Researcher: The target is the bacterial TPR repeat-containing protein YrrB: MESFEELVSRGEEALAQGAWHRAEECFRDAVALRPTSAHAHSRLGVALARQGRYEEALASFREALQLDPLYAPAYCNIGTVHGERGELEEAVRAYRKALELDPDYAVAHQNLAAVYKRLGRYEEFVRHMKRATRLAARGPRVAGRPGCLVTLLAAGAFLWWGR

The starting antibody Fv, numbered sequentially along each chain, is: VH: QVQLVQSGAEVKKPGASVKVSCKASGYTFTKYRMVWVRQAPGQGLEWMGDLYPVDGKTFYSENFKGRVTMTRDTSTSTVYMELSSLRSEDTAVYYCARVAKPYPGLQHWGQGTLVTVSS VL: DIQMTQSPSSLSASVGDRVTITCQASQDIFDLLSWYQQKPGKAPKLLIYYAASLEDGVPSRFSGSGSGQDYTLTISSLQPEDFATYYCLQGLGFPTTFGQGTKLEIK

This is the structural model for those sequences.
Amino acid sequence: MESFEELVSRGEEALAQGAWHRAEECFRDAVALRPTSAHAHSRLGVALARQGRYEEALASFREALQLDPLYAPAYCNIGTVHGERGELEEAVRAYRKALELDPDYAVAHQNLAAVYKRLGRYEEFVRHMKRATRLAARGPRVAGRPGCLVTLLAAGAFLWWGR
Amino acid sequence: QVQLVQSGAEVKKPGASVKVSCKASGYTFTKYRMVWVRQAPGQGLEWMGDLYPVDGKTFYSENFKGRVTMTRDTSTSTVYMELSSLRSEDTAVYYCARVAKPYPGLQHWGQGTLVTVSS
Amino acid sequence: DIQMTQSPSSLSASVGDRVTITCQASQDIFDLLSWYQQKPGKAPKLLIYYAASLEDGVPSRFSGSGSGQDYTLTISSLQPEDFATYYCLQGLGFPTTFGQGTKLEIK
Repeated sequence: MESFEELVSRGEEALAQGAWHRAEECFRDAVALRPTSAHAHSRLGVALARQGRYEEALASFREALQLDPLYAPAYCNIGTVHGERGELEEAVRAYRKALELDPDYAVAHQNLAAVYKRLGRYEEFVRHMKRATRLAARGPRVAGRPGCLVTLLAAGAFLWWGR
Repeated sequence: QVQLVQSGAEVKKPGASVKVSCKASGYTFTKYRMVWVRQAPGQGLEWMGDLYPVDGKTFYSENFKGRVTMTRDTSTSTVYMELSSLRSEDTAVYYCARVAKPYPGLQHWGQGTLVTVSS
Repeated sequence: DIQMTQSPSSLSASVGDRVTITCQASQDIFDLLSWYQQKPGKAPKLLIYYAASLEDGVPSRFSGSGSGQDYTLTISSLQPEDFATYYCLQGLGFPTTFGQGTKLEIK
């Protein structure tokens, strides 16, 4: 029987490899072993969101918030799901909460900037883009903080466009 | 079937302590957060605190200023709430409740324990 | 602390009426809101969780809506057994907080 830590580690490897369904399986097993882990619920949500299963992903992120209301990655991921669904004001509120909890959360700044640009709120876009850039310049530890999906508004969807 | 069965009514004098028990059955005790809520006569519901049975972690309302202690015994699937330095204002029905599995709603409630504090 | 303000504090309505009760949170609670019904001498009963999800066994005349700071419980066609006091509860962070309650009286 794999430990909780081993299951989470395998799930992260699966996410890094784009094996979304395998990642989901690992994180469901982790939740079964430790159902009070906000981290495991949030990571399950990420695997579901990568599959486009947004309502299930939101439910997982909200369970993470039930267990730990100060868990910034859950707010950030809720923002990303809302952003992907075109629910831009909801995305802003979620990303802002993530940044209230962790002001140096580079992915949250990057994602929030993309949402502000979509809303035509250009001053806010520039402010958060500058902050994200500054955090990236500080090094991988700050810039590479795990736990939140980069919004397709900022990166992913446009990468497929040039094929 | 989920059940939360609380200990019986208590009559206490000011300055005393009371310890109310809540025995859980019909589910995996450690998987769900437990909550204590009280209701003074004719008043609304007041949150007292949460307890995570898996590791005993607690969060208390500031309104009780360190007078409340919540514990659990995983071998008997029982949570306890102890309120010390009782005042007449502590006269209330005390409820335990279990948080819903898929979302933090109070899905299952104990029957309530009346604690009367009288001089 | 997150303050929950319920409106109205009490109301009277007739069988068959549509009834609306609101809760306003002092900050965004991200749909972590639940609604409870309490009859005299009884423990509260969960009606709605996640702001809008109906608890199993609760009649479909009950519904929840809202987001952010503003949430609503609606009873679409009031029945005699709906005489009760209703509470909202926010589940974001500690302390968790109830609204002060809404007493619904049936004419």

Modeller: The structures and binding effects here are model predictions, so experiments might show something different.

Researcher: Is light Thr96 to Arg a favourable substitution for binding?

Modeller: Yes, it is predicted to be favourable. The threonine, in CDR-L3, has no consistent contact with the target, whereas the arginine hydrogen-bonds to target Gln66. Its longer side chain probably bridges a gap that threonine cannot. This mutant becomes the reference.

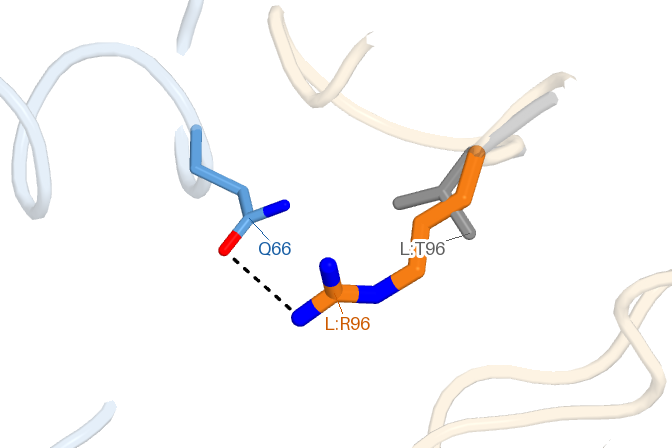
Light Thr96 to Arg near target Gln66, with the old binder laid onto the new pose, the old side chain gray, the new one orange and the target's residues blue. The close-ups each come from a single predicted structure, whose polar contacts are dashed; a bond that most other predictions lack is treated as absent in the text.

Researcher: Is the heavy Lys57 to Tyr mutant a poorer binder than the reference?

Modeller: Yes, it is predicted to be far poorer. The lysine, in CDR-H2, rests against Thr36 in a target loop, and with tyrosine the complex has no reliable pose. A rigid ring may not fit where a flexible, positively charged chain does. Lys57 stays.

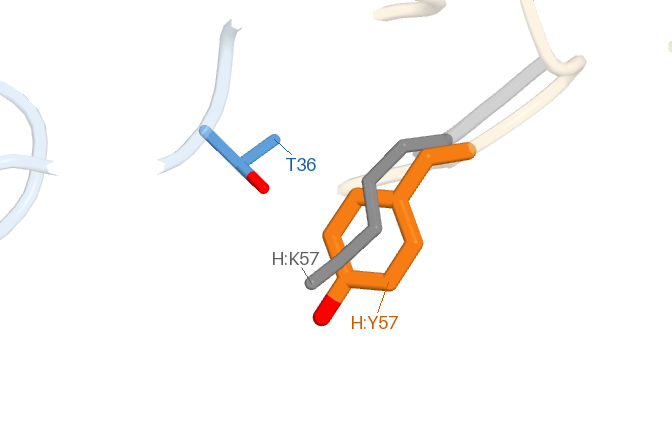
Heavy Lys57 to Tyr, shown with target Thr36.

Researcher: Were the binder to carry light Arg96 to Tyr, how would it fare?

Modeller: Likely far worse than the reference. The arginine hydrogen-bonds to target Gln66, while the tyrosine mutant cannot be placed on the target with confidence. Tyrosine can donate a hydrogen bond too, but its stiff ring may put the donor in the wrong place. Arg96 is kept.

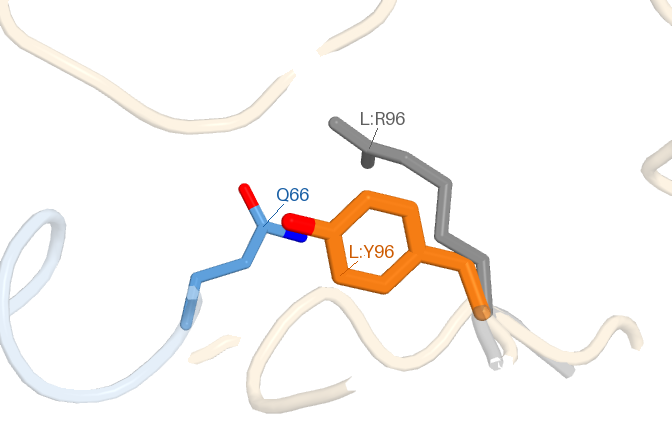
Light Arg96 to Tyr near target Gln66, with the mutant laid onto the reference pose.

Researcher: What about light Gly93 to Arg? Is it worth it?

Modeller: Probably not; binding is predicted to fall steeply. This CDR-L3 glycine hydrogen-bonds through its backbone to the backbone of target Leu65 and Gln66. With arginine, no dependable pose emerges. Such bonds need the main chains close together, and a large side chain could hold them apart or change the loop's shape. The glycine remains.

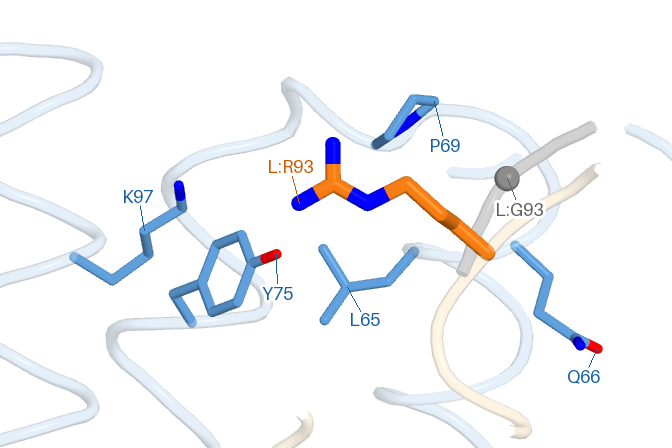
Light Gly93 to Arg, shown with target Leu65, Gln66, Pro69, Tyr75 and Lys97.

Researcher: Would heavy Lys57 to Arg be a favourable change?

Modeller: It is predicted to be neutral. Arginine keeps the lysine's packing against target Thr36 and adds a hydrogen bond to it. Elsewhere, heavy Tyr52 loses a hydrogen bond to target Glu63, and heavy Phe59 comes away from target Leu67. The gain and losses may cancel. The position seems to accept either long, basic side chain, and the reference keeps lysine.

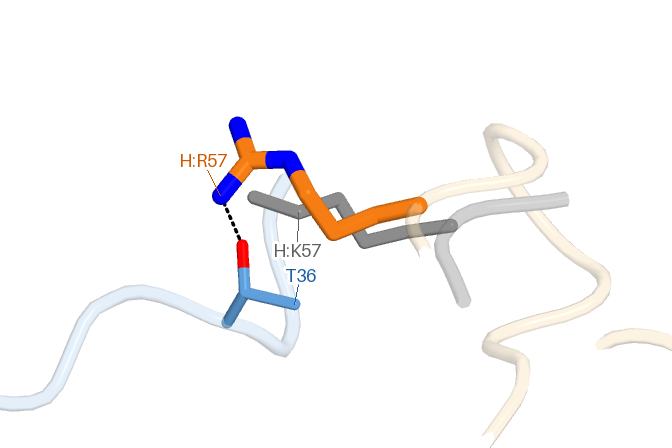
Heavy Lys57 to Arg, shown with target Thr36.

Researcher: Does heavy Pro102 to Ile make a poorer binder than the reference?

Modeller: Yes, a poorer one in the predictions. The proline, in CDR-H3, sits against Ala59 on a target helix, and isoleucine only grazes that residue. Both are nonpolar, but proline also restrains the backbone, which may hold the loop in a shape that meets the helix. Pro102 is retained.

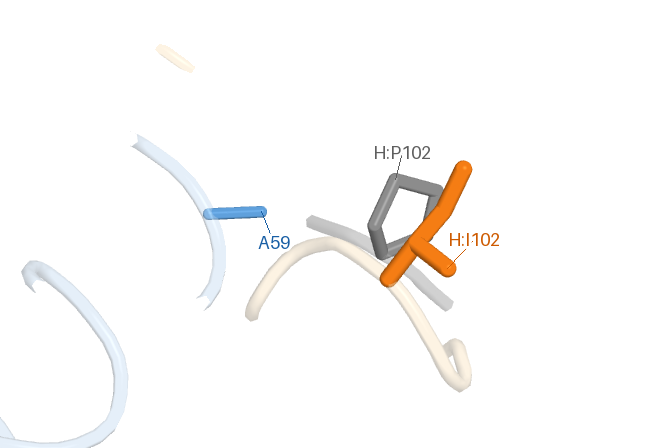
Heavy Pro102 to Ile, shown with target Ala59.

Researcher: How would the binder fare with light Leu32 to Arg?

Modeller: It is expected to do far worse. The leucine, in CDR-L1, lies against target Arg62, and the mutant has no trustworthy pose. Leucine can pack along an arginine's hydrocarbon stem, whereas a second arginine would bring like charges together and probably crowd the site. Leu32 stays.

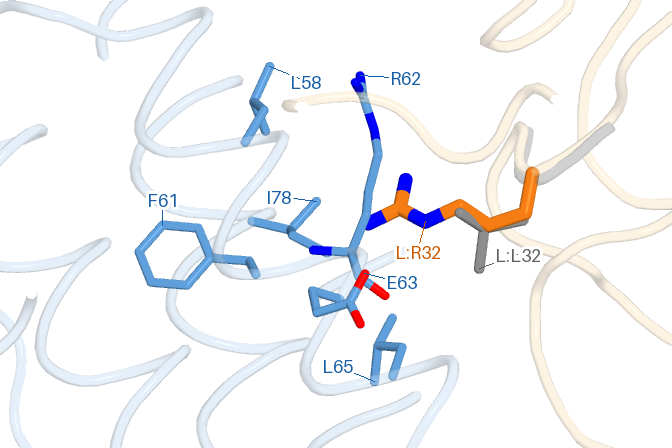
Light Leu32 to Arg among target Leu58, Phe61, Arg62, Glu63, Leu65 and Ile78, with the mutant laid onto the reference pose.

Researcher: Is light Phe30 to Tyr worth making?

Modeller: Probably not; a large drop in binding is predicted. This CDR-L1 phenylalanine nestles among target Tyr75, Arg93, Ala94 and Lys97, and with tyrosine the placement of the antibody becomes uncertain. The only addition is a hydroxyl at the ring's tip, which may lack room or a hydrogen-bond partner there. The reference is unchanged.

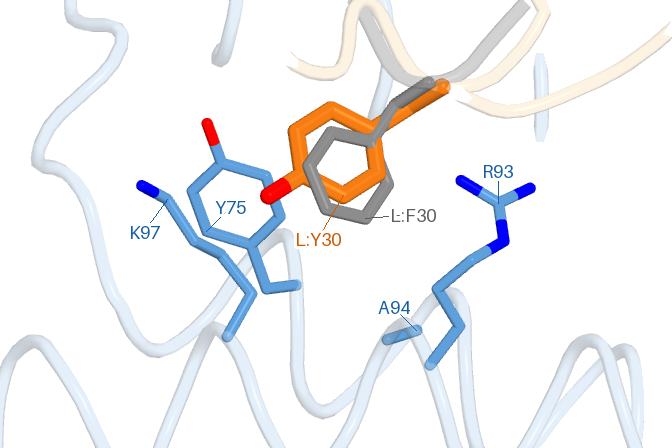
Light Phe30 to Tyr among target Tyr75, Arg93, Ala94 and Lys97, with the mutant laid onto the reference pose.

Researcher: Does light Leu92 to Tyr favour binding?

Modeller: No, it is predicted to be strongly unfavourable. The leucine, in CDR-L3, makes nonpolar contact with target Leu65 and Pro69, while the tyrosine mutant finds no convincing pose. A longer, flat side chain with a polar tip may fit that patch badly, and could disturb the backbone bonds of neighbouring light Gly93. Leu92 is kept.

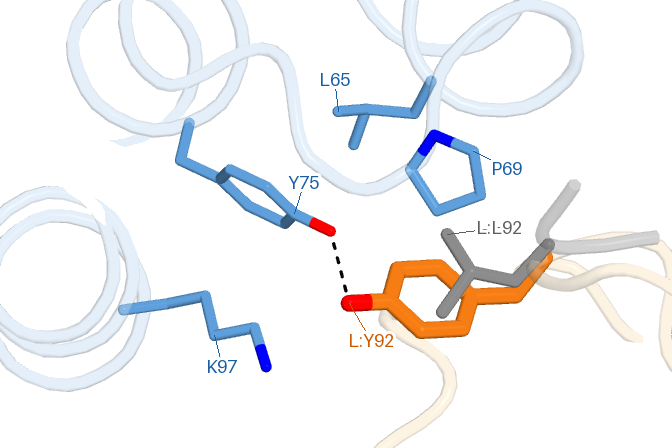
Light Leu92 to Tyr, shown with target Leu65, Pro69, Tyr75 and Lys97.

Researcher: Is the light Phe94 to Tyr mutant a poorer binder than the reference?

Modeller: No, it is predicted to be a better one. The phenylalanine, in CDR-L3, presses on target Gln66, while tyrosine only brushes Gln66 and Leu67, so its own contacts do not explain the gain.

Around it, heavy Pro104 and light Leu32 now pack against target Gln66, and light Arg96 gains a hydrogen bond to that residue's backbone. Meanwhile, the light Gly91 backbone loses its hydrogen bond to target Gln66, heavy Tyr52 loses its bond to target Glu63, and heavy Phe59 leaves target Leu67. The benefit may come from the loops resettling around the glutamine. Tyr94 joins Arg96 in the new reference.

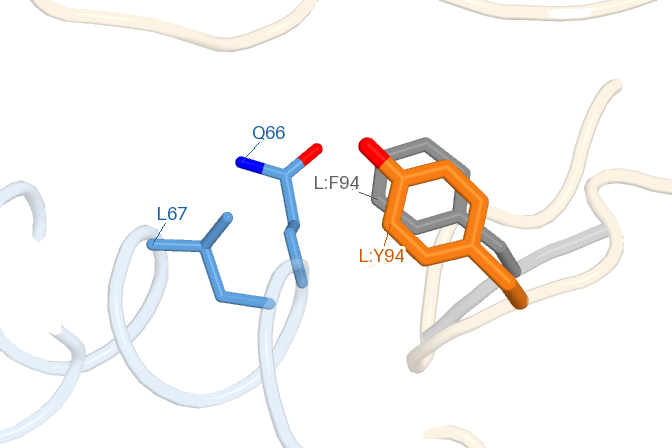
Light Phe94 to Tyr, shown with target Gln66 and Leu67.

Researcher: Were the binder to carry light Phe30 to Trp, how would it compare?

Modeller: Likely better than the reference. In the current pose, phenylalanine touches target Tyr75, Arg93 and Lys97. Tryptophan keeps those contacts and also reaches target Ala94, and light Tyr50, in CDR-L2, gains a hydrogen bond to the backbone of target Ala59. The broader ring probably covers this patch more fully. That suggests tyrosine's difficulty here lies in its hydroxyl rather than in size alone. Trp30 is carried forward.

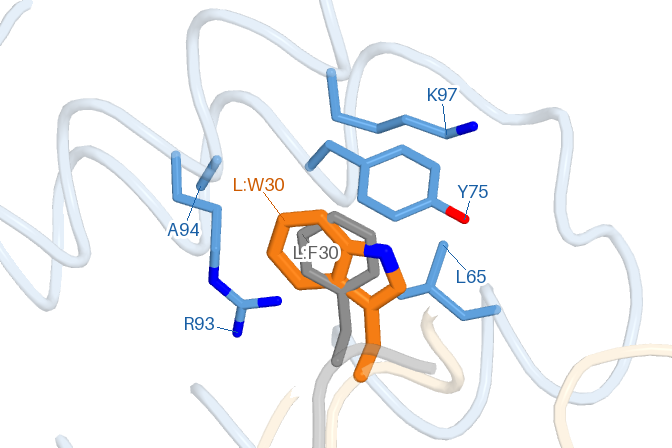
Light Phe30 to Trp, shown with target Leu65, Tyr75, Arg93, Ala94 and Lys97.

Researcher: And light Trp30 to Asp, is that worthwhile?

Modeller: Probably not; binding is predicted to fall sharply. Tryptophan lies against target Tyr75, Arg93, Ala94 and Lys97, and with aspartate no credible pose remains. An acid might seem suited to the arginine and lysine, but the patch appears to need a broad nonpolar face against their stems and the tyrosine ring. A short, charged side chain cannot supply that. Trp30 stays.

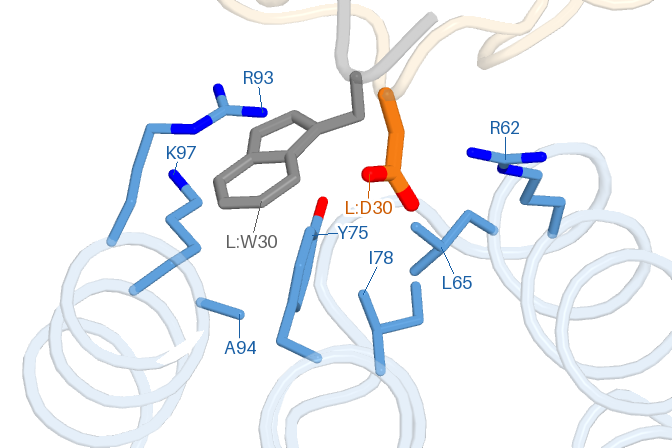
Light Trp30 to Asp among target Arg62, Leu65, Tyr75, Ile78, Arg93, Ala94 and Lys97, with the mutant laid onto the reference pose.

Researcher: Is light Asp31 to Lys a favourable substitution?

Modeller: No, the prediction is unfavourable. The aspartate, in CDR-L1, forms a salt bridge with target Arg62, while lysine makes no lasting contact with the target. Light Tyr50 picks up a hydrogen bond to that arginine, but loses both its packing against target Ala59 and its bond to the alanine's backbone. Replacing an attractive charge with a repulsive one is the likely cost. Asp31 is retained.

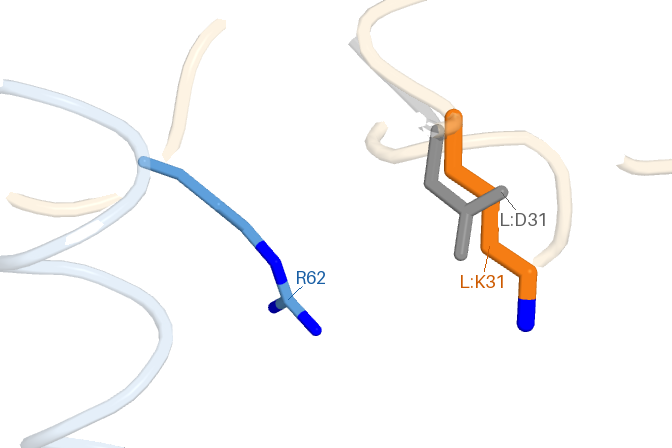
Light Asp31 to Lys, shown with target Arg62.

Researcher: Is the light Gly91 to Met mutant a poorer binder than the reference?

Modeller: Yes, far poorer by prediction. At this CDR-L3 position, glycine and methionine alike only skim target Gln66, so the direct contact explains little. Heavy Arg33 gains a hydrogen bond to that glutamine, but light Leu32 loses its packing against target Leu65, and light Tyr50 loses its bond to the backbone of target Ala59. The added bulk may displace the neighbouring loops. Gly91 stays.

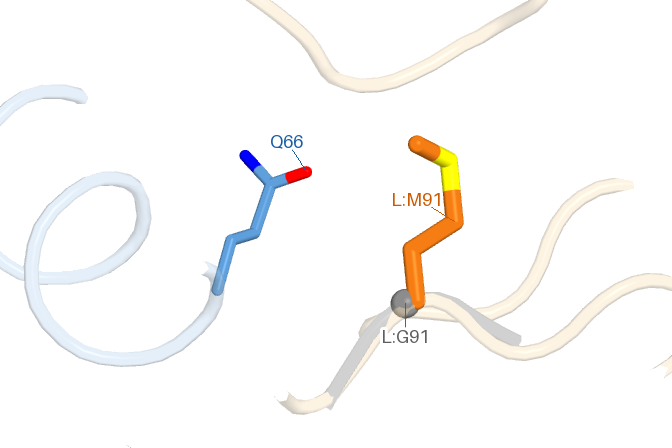
Light Gly91 to Met, shown with target Gln66.

Researcher: Which design comes out best overall?

Modeller: The one with light Thr96 to Arg, Phe94 to Tyr and Phe30 to Trp, and an unchanged heavy chain. It is predicted to bind far better than the start, with a confidently modelled interface. Its sequence is: VH: QVQLVQSGAEVKKPGASVKVSCKASGYTFTKYRMVWVRQAPGQGLEWMGDLYPVDGKTFYSENFKGRVTMTRDTSTSTVYMELSSLRSEDTAVYYCARVAKPYPGLQHWGQGTLVTVSS VL: DIQMTQSPSSLSASVGDRVTITCQASQDIWDLLSWYQQKPGKAPKLLIYYAASLEDGVPSRFSGSGSGQDYTLTISSLQPEDFATYYCLQGLGYPRTFGQGTKLEIK

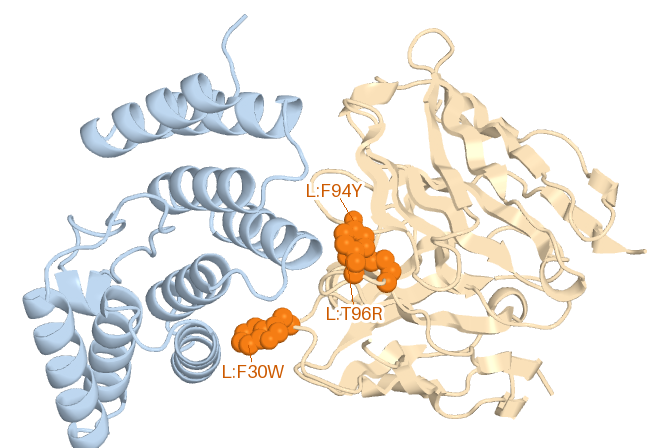
The whole final complex, with the target pale blue, the binder pale orange and the side chains that differ from the start as orange spheres.

Researcher: What does this target want from a binder?

Modeller: The predictions favour a close fit along the target helix running through Ala59, Arg62, Leu65 and Gln66. On the light chain, that means an acid at 31 for target Arg62, leucines at 32 and 92 for packing, glycines at 91 and 93, and arginine at 96 to reach target Gln66. Tyrosine is preferred to phenylalanine at light 94, apparently for indirect reasons. Light 30 needs a broad aromatic face against target Tyr75, Arg93, Ala94 and Lys97, with tryptophan the best of those tried.

On the heavy chain, the predictions favour proline at 102 and lysine or arginine at 57, beside target Thr36. The modelled interface also includes salt bridges from heavy Arg33 to target Glu63 and from light Asp28 to target Arg93, and light Tyr50 against target Ala59 and Arg62, though no substitution tests those positions.

The predictions count against positive charge at light 31 or 32, bulk in place of the two glycines, aspartate at light 30, and tyrosine at heavy 57 or light 30, 92 or 96.